Client: A tryptophan in a loop catches my eye on this target, a CHAP domain-containing protein from Staphylococcus.

The target sequence is: DMVIFPYTYGNGAGHVGFVVSADLNQLTIVEQNWLGGGWTEGPEQGGTGWETVAQRVHPYDPNMYFVRPNFKAAEKITWNWAGRFTANTTIKVRRSAGLKGEIVDSGSWIYANEWVDFVSITKKDGYWWIKFKYPTNPKAGYFYLAVCKITDKNEKIKNEKYWGSIDWK

My starting minibinder, of 86 residues, is: SMSLKERFENLKKEVEDLAIILAISGFPSEKLAIKIIELYFLVNGAVMYFFDRGKLDKKTEKQVKKIEKRYKKLMKEIDKADEEVR

Modelled complex:
Amino acid sequence: DMVIFPYTYGNGAGHVGFVVSADLNQLTIVEQNWLGGGWTEGPEQGGTGWETVAQRVHPYDPNMYFVRPNFKAAEKITWNWAGRFTANTTIKVRRSAGLKGEIVDSGSWIYANEWVDFVSITKKDGYWWIKFKYPTNPKAGYFYLAVCKITDKNEKIKNEKYWGSIDWK
Amino acid sequence: SMSLKERFENLKKEVEDLAIILAISGFPSEKLAIKIIELYFLVNGAVMYFFDRGKLDKKTEKQVKKIEKRYKKLMKEIDKADEEVR
Repeated sequence: DMVIFPYTYGNGAGHVGFVVSADLNQLTIVEQNWLGGGWTEGPEQGGTGWETVAQRVHPYDPNMYFVRPNFKAAEKITWNWAGRFTANTTIKVRRSAGLKGEIVDSGSWIYANEWVDFVSITKKDGYWWIKFKYPTNPKAGYFYLAVCKITDKNEKIKNEKYWGSIDWK
Repeated sequence: SMSLKERFENLKKEVEDLAIILAISGFPSEKLAIKIIELYFLVNGAVMYFFDRGKLDKKTEKQVKKIEKRYKKLMKEIDKADEEVR
């Protein structure tokens, strides 16, 4: 999120920061020119501009307001798209989608030129994940692996460079 | 070869693209997200200092190179995070 501070900050010019984290009493923001010594003042007024970008802890202020840049905030993250993924490198297999997913034993990872048939894709933690079963042990349930990092600004998985290839069903 | 202005404009676009991806998709770690946001502010500050003030001196060139170095280091850190995911 972006936070806007009223004109009473920054020597009457106002101020803009990005919220990185928040709790009940304060925000951690990344901000520029908080004390008025930034780009527009130059060295003669004590500013270097470049060195005033800082992470700061800031109390909540009733006059601040928040702007979310034009991003998708509450959206569908899983699609029942199916296909075959063939890896071009070693990829860890997990019990759930996401970075917190339990990583299975390395004997069960997917290695280069191996493939899995997946039944869905999930967007999570900055990666696209596929959901599949091992054909030799379907009773073990579903497993997950990341096929690529999300880099397309329109979030189209078909525009990504995979750690392998996908033949879509 | 590209001029300093062209190199900086390319850098600005690449950093802005990273910030957009962070906002819409998230990133592997809060630490990386903070570094992307810090770099975004540094680039925008350089735009104001460089273009709006018309100063193309050695101090400006040194700061642009410092930003480029931070960007390259950040991209390496992102690559490492991707390797840990896979």

Consultant: That is the target's Trp39. Your binder has three helices and starts without a reliable placement on the target. The structures and rankings we discuss all come from computed predictions, not from measurements of binding.

Client: What happens with lysine in place of Gln63, in the binder's third helix?

Consultant: It ranks about the same. Neither version docks convincingly, so there are no contacts to show what the added positive charge does. Gln63 stays.

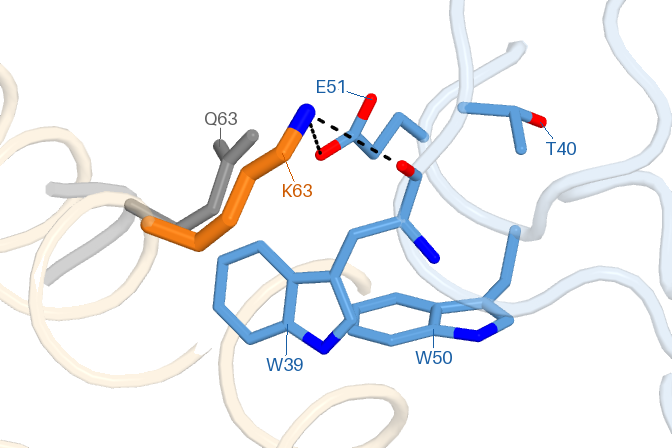
Lysine (orange) in place of binder Gln63 (gray), with target Trp39, Thr40, Trp50 and Glu51 in blue. Throughout, dashed lines are the polar contacts of just the one model drawn; a bond that most other predictions lack is treated as absent in the text.

Client: And lysine in place of Ile21 in the first helix, together with proline in place of Ile67 in the third?

Consultant: That design ranks worse than the start, and its placement is still uncertain. Proline tends to disrupt helices, and lysine puts a charge where a hydrophobic side chain was. Either could be responsible, and neither is kept.

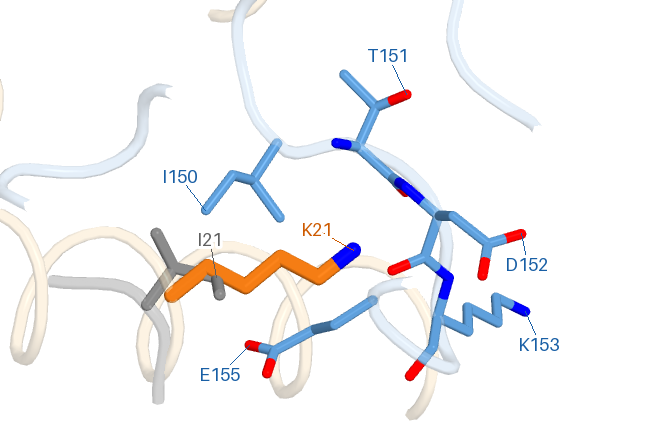
Lysine in place of binder Ile21, with the old binder overlaid on the new pose, near target Ile150, Thr151 and Lys153.

Client: What about asparagine in place of Ser29, in the loop after the first helix?

Consultant: Computed binding goes up, making this the best design so far. The binder now has a credible pose, yet Asn29 makes no lasting contact with the target. It may favor a useful loop shape, but the contacts don't explain the gain.

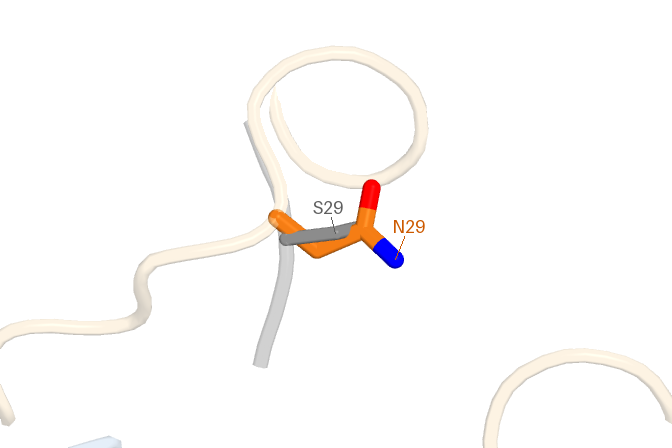
Asparagine in place of binder Ser29, with no target residue close enough to draw.

Client: Keeping Asn29, how does glutamate in place of Ile21 fare?

Consultant: It is a large predicted loss. Ile21 rests against the target's Ile150, Thr151 and Lys153, whereas with glutamate the binder has no dependable pose. The likely problem is the cost of burying a charge in a patch suited to hydrocarbon.

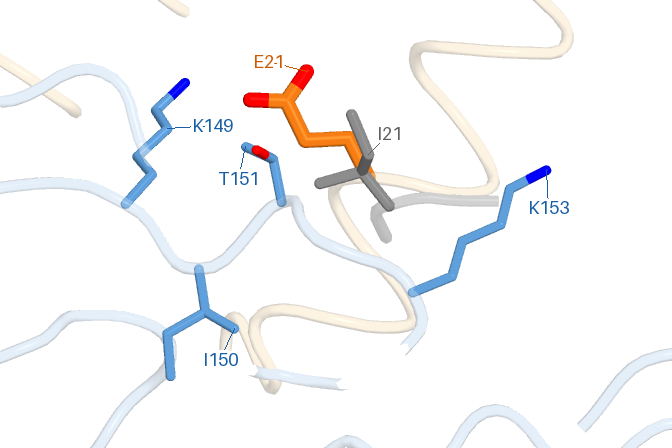
Glutamate in place of binder Ile21, with target Lys149, Ile150, Thr151 and Lys153.

Client: A turn along that helix, what does alanine in place of Ile24 do?

Consultant: It is predicted to diminish binding. Ile24 lies against the target's Lys153 and Glu155, and with alanine the placement becomes uncertain. Even charged residues offer carbon chains to pack against, and a methyl group is probably too short to reach them.

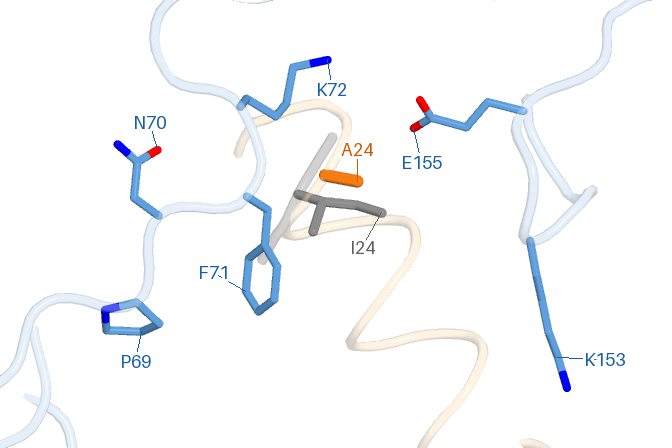
Alanine in place of binder Ile24, with target residues including Pro69, Phe71, Lys153 and Glu155.

Client: How about valine in place of Ile21?

Consultant: This design ranks better, so Val21 joins Asn29. Valine touches the same target residues as isoleucine: Ile150, Thr151 and Lys153. The pose shifts, bringing binder Arg86 onto target Thr89, while binder Ile37 and Leu42 leave target Val30 and Val53. Unlike lysine or glutamate, valine keeps the position hydrophobic, and being one carbon smaller than isoleucine may let the helix settle more comfortably.

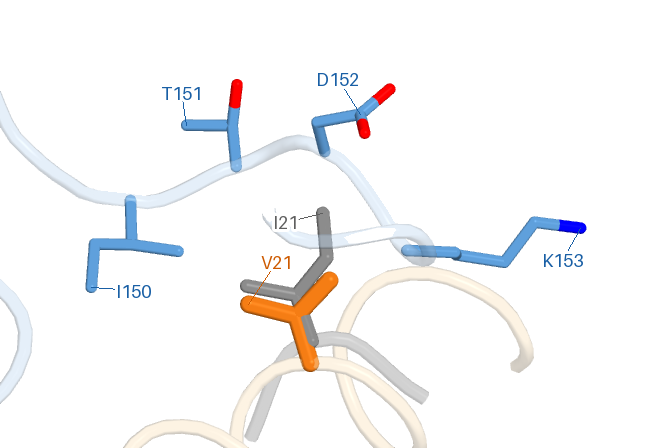
Valine in place of binder Ile21, beside target Ile150, Thr151, Asp152 and Lys153.

Client: What comes of glycine in place of Pro28, in the loop beside Asn29?

Consultant: A predicted gain, and it is carried forward. Proline simply leans on the target's Asp125, while glycine forms a backbone-to-backbone hydrogen bond with it. Glycine has the amide hydrogen that proline lacks, and more freedom to turn, either of which could allow that bond.

As the binder repositions, its Phe27 meets target Tyr127, and its Ser25 trades a backbone hydrogen bond with target Gly126 for a hydrogen bond to Glu155. Binder Ile24 loses touch with target Lys153.

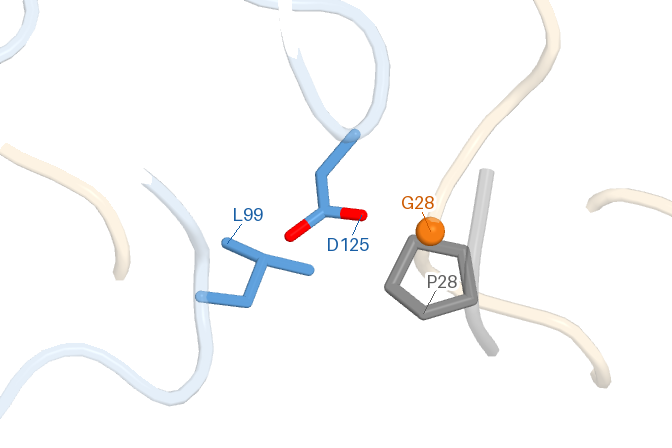
Glycine in place of binder Pro28, with target Leu99 and Asp125.

Client: In the third helix, what about leucine in place of Ile67 plus phenylalanine in place of Ala81?

Consultant: Together they are predicted to boost binding, and both enter the best design so far. Ala81 only grazes the target's Tyr127, but in the shifted pose Phe81 packs against both Tyr127 and Leu99. Leu67, meanwhile, gives up isoleucine's contact with target Trp50 and finds no steady replacement. An aromatic ring covering a hydrophobic patch is a plausible explanation, though this design cannot separate the two mutations.

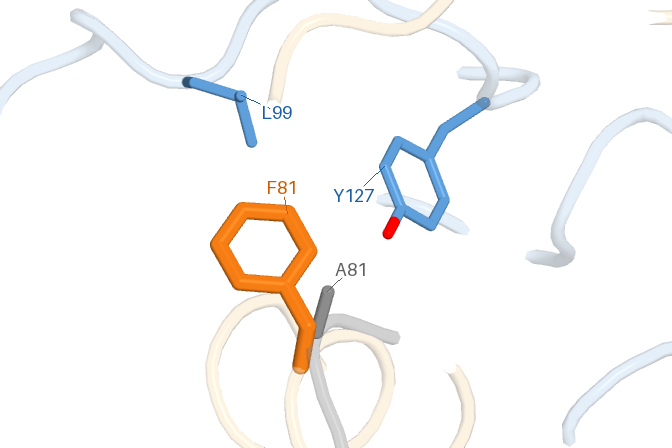
Phenylalanine in place of binder Ala81, with target Leu99 and Tyr127.

Client: And glutamate in place of Lys59, earlier in that helix?

Consultant: Computed binding is essentially unchanged, and Lys59 stays. The lysine forms a salt bridge with the target's Glu41, while glutamate has no stable partner. That bridge seems to be worth little, perhaps because water competes for both charges.

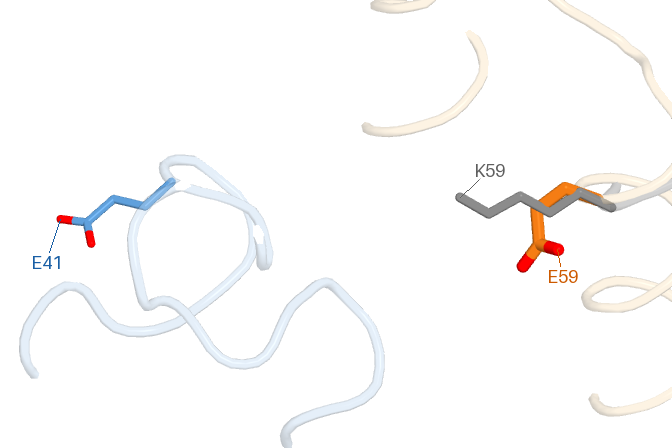
Glutamate in place of binder Lys59, with target Glu41.

Client: In the second helix, how do phenylalanine in place of Ile34 and alanine in place of Leu42 do together?

Consultant: The pair is predicted to be tolerated, with no gain to carry forward. In the best design so far, Ile34 sits on the target's Val20 and Val30, and Leu42 on its Glu51 and Val53. Afterwards Phe34 has no consistent contact, and Ala42 just brushes target Gly46. The pose moves, but the contacts don't explain why losing that packing costs so little.

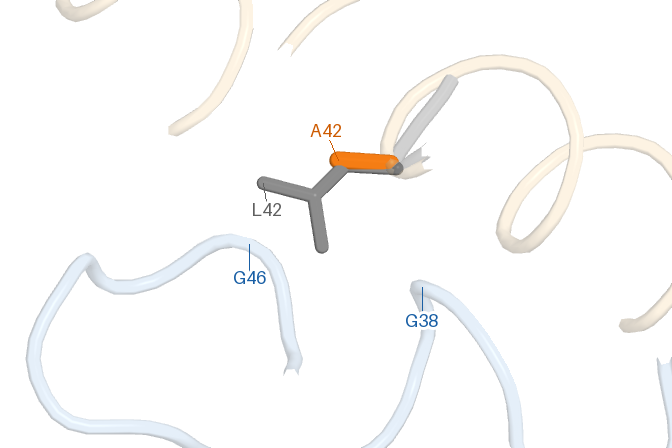
Alanine in place of binder Leu42, with the old binder overlaid on the new pose, near target Gly38 and Gly46.

Client: What about glutamine in place of Glu30, where that helix begins?

Consultant: The ranking holds level, so Glu30 remains. Glutamate skims the target's Val20, and glutamine skims Val20 and Ser21. With so little contact, the charge probably matters little.

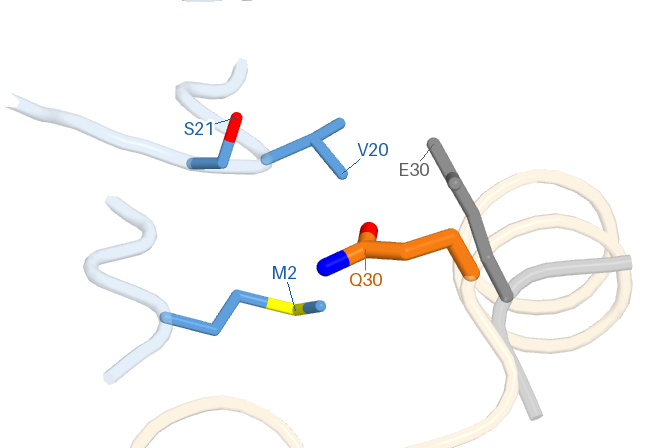
Glutamine in place of binder Glu30, with target Met2, Val20 and Ser21.

Client: Back in the first helix, what does leucine in place of Ser25 do?

Consultant: Computed binding goes down sharply. Ser25 fits against the target's Ile150 and hydrogen-bonds to Glu155. Leucine touches Glu155, but its side chain cannot make that bond. Nearby, binder Ile20 and Ile24 come off target Lys153 and Glu155 respectively, and binder Lys13 ends up near the like charge of Lys153, although Val21 regains target Ile150. I infer that this spot needs something small and polar.

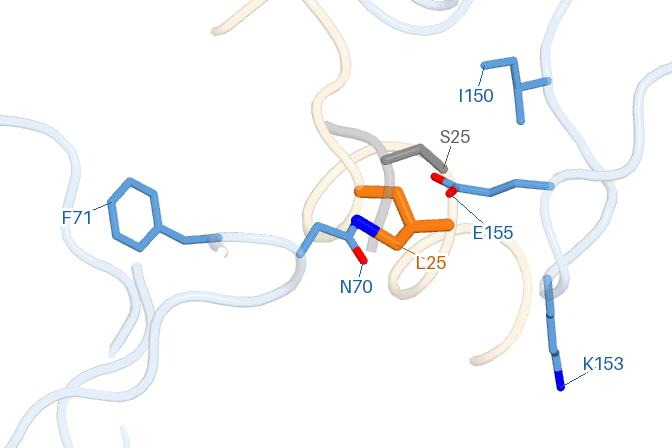
Leucine in place of binder Ser25, with target residues including Ile150, Lys153 and Glu155.

Client: How does tyrosine in place of Ile78, in the third helix, compare?

Consultant: It ranks about the same and is not adopted. Ile78 hardly reaches the target's Lys149, whereas tyrosine packs against it and makes a hydrogen bond involving the backbone. Elsewhere, binder Asp82 moves its packing from target Lys149 to Trp163, Ser25 switches its bond from target Glu155 to Gly126, Ile24 recovers target Lys153, and Glu84 loses its bond to target Lys92. These exchanges may simply cancel.

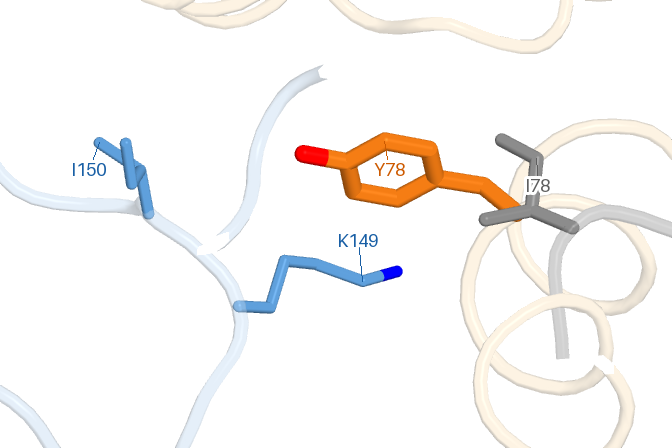
Tyrosine in place of binder Ile78, with target Lys149 and Ile150.

Client: Suppose we have alanine in place of Phe41, in the second helix, and alanine in place of Phe81?

Consultant: That combination is predicted to be damaging, so both rings stay. Phe41 covers the target's Phe18, Gln32 and Val53, of which alanine keeps only Gln32. Ala81 loses target Leu99 and scarcely meets Tyr127. The pose also shifts, with binder Ser25 again exchanging target Glu155 for Gly126, and Ile24 regaining target Lys153. Uncovering two hydrophobic patches probably accounts for the loss, but each mutation's share is unknown.

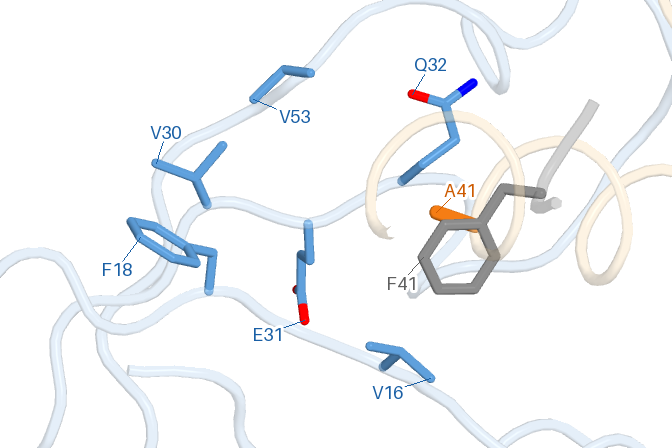
Alanine in place of binder Phe41, with target residues including Phe18, Val30, Gln32 and Val53.

Client: What about glutamate in place of Asp17, in the first helix?

Consultant: There is no real predicted change, and Asp17 is retained. Aspartate lies against the target's Lys153 in a salt bridge, while the longer glutamate holds no steady contact. In the altered pose, binder Ile24 takes over from Ile20 against Lys153, and Phe41 leaves target Gln32. This salt bridge also appears dispensable.

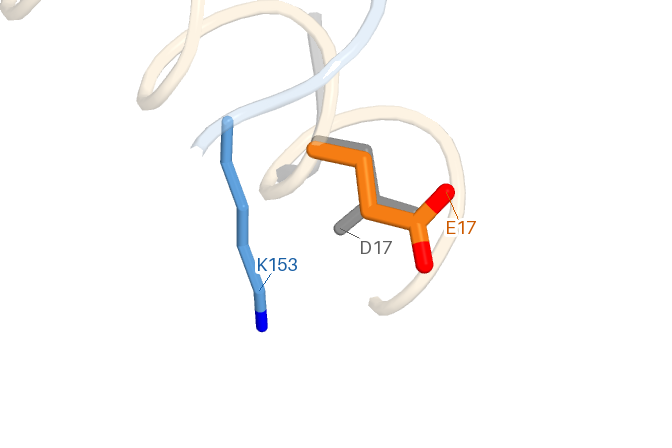
Glutamate in place of binder Asp17, with target Lys153.

Client: And arginine in place of Lys59, in the third helix?

Consultant: It ranks level with the best design so far, which keeps its lysine. Arginine preserves the charge but loses the bridge to target Glu41, making only glancing contact with Gln45. As with glutamate here, the position seems to contribute little.

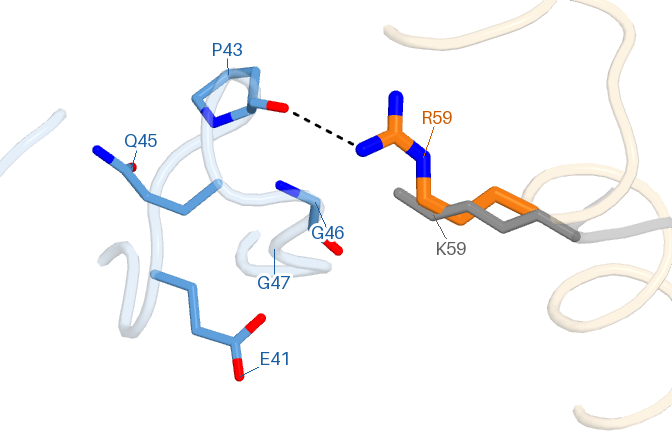
Arginine in place of binder Lys59, with target residues including Glu41, Pro43 and Gln45.

Client: Which design is best overall?

Consultant: The one carrying Val21, Gly28, Asn29, Leu67 and Phe81. It ranks far better than the start, and its interface is predicted with confidence.

Its sequence is: SMSLKERFENLKKEVEDLAIVLAISGFGNEKLAIKIIELYFLVNGAVMYFFDRGKLDKKTEKQVKKLEKRYKKLMKEIDKFDEEVR

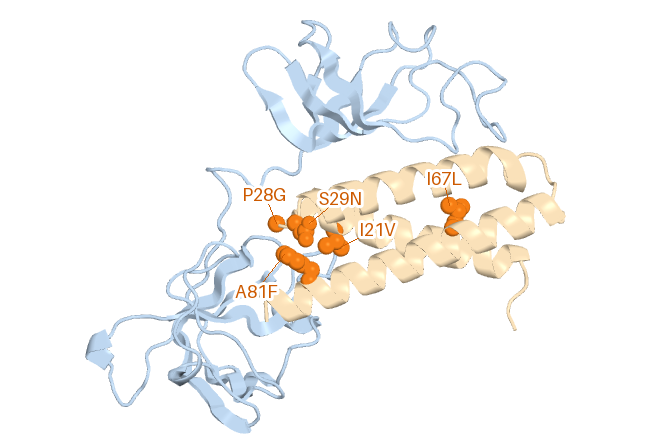
The whole final complex, with the target pale blue, the binder pale orange and the side chains that differ from the start as orange spheres.

Client: So what does this target want from a binder?

Consultant: The predictions favor hydrophobic packing from all three helices, supported by hydrogen bonds. Along the target loop from Ile150 to Glu155, they favor a compact hydrophobic valine at binder position 21, isoleucine over alanine at 24, and a small hydrogen-bonding serine at 25. In the binder loop that follows, they prefer Gly28, bonded to the backbone of target Asp125, and Asn29, whose role seems indirect.

They also favor aromatic rings at 41, against target Phe18 and Val53, and at 81, against target Leu99 and Tyr127, though that evidence comes from paired mutations. In the final model, binder Ala46, Tyr49 and Gln63 meet target Trp39, and binder Val85 and Arg86 make backbone hydrogen bonds with target Arg94 and Lys92, but no design establishes what those contacts are worth.

The salt bridges from binder positions 17 and 59 look optional. The predictions argue against a charge at 21, a bulky hydrophobic residue at 25, trimming Ile24 or both phenylalanines to alanine and, less certainly, proline within the third helix.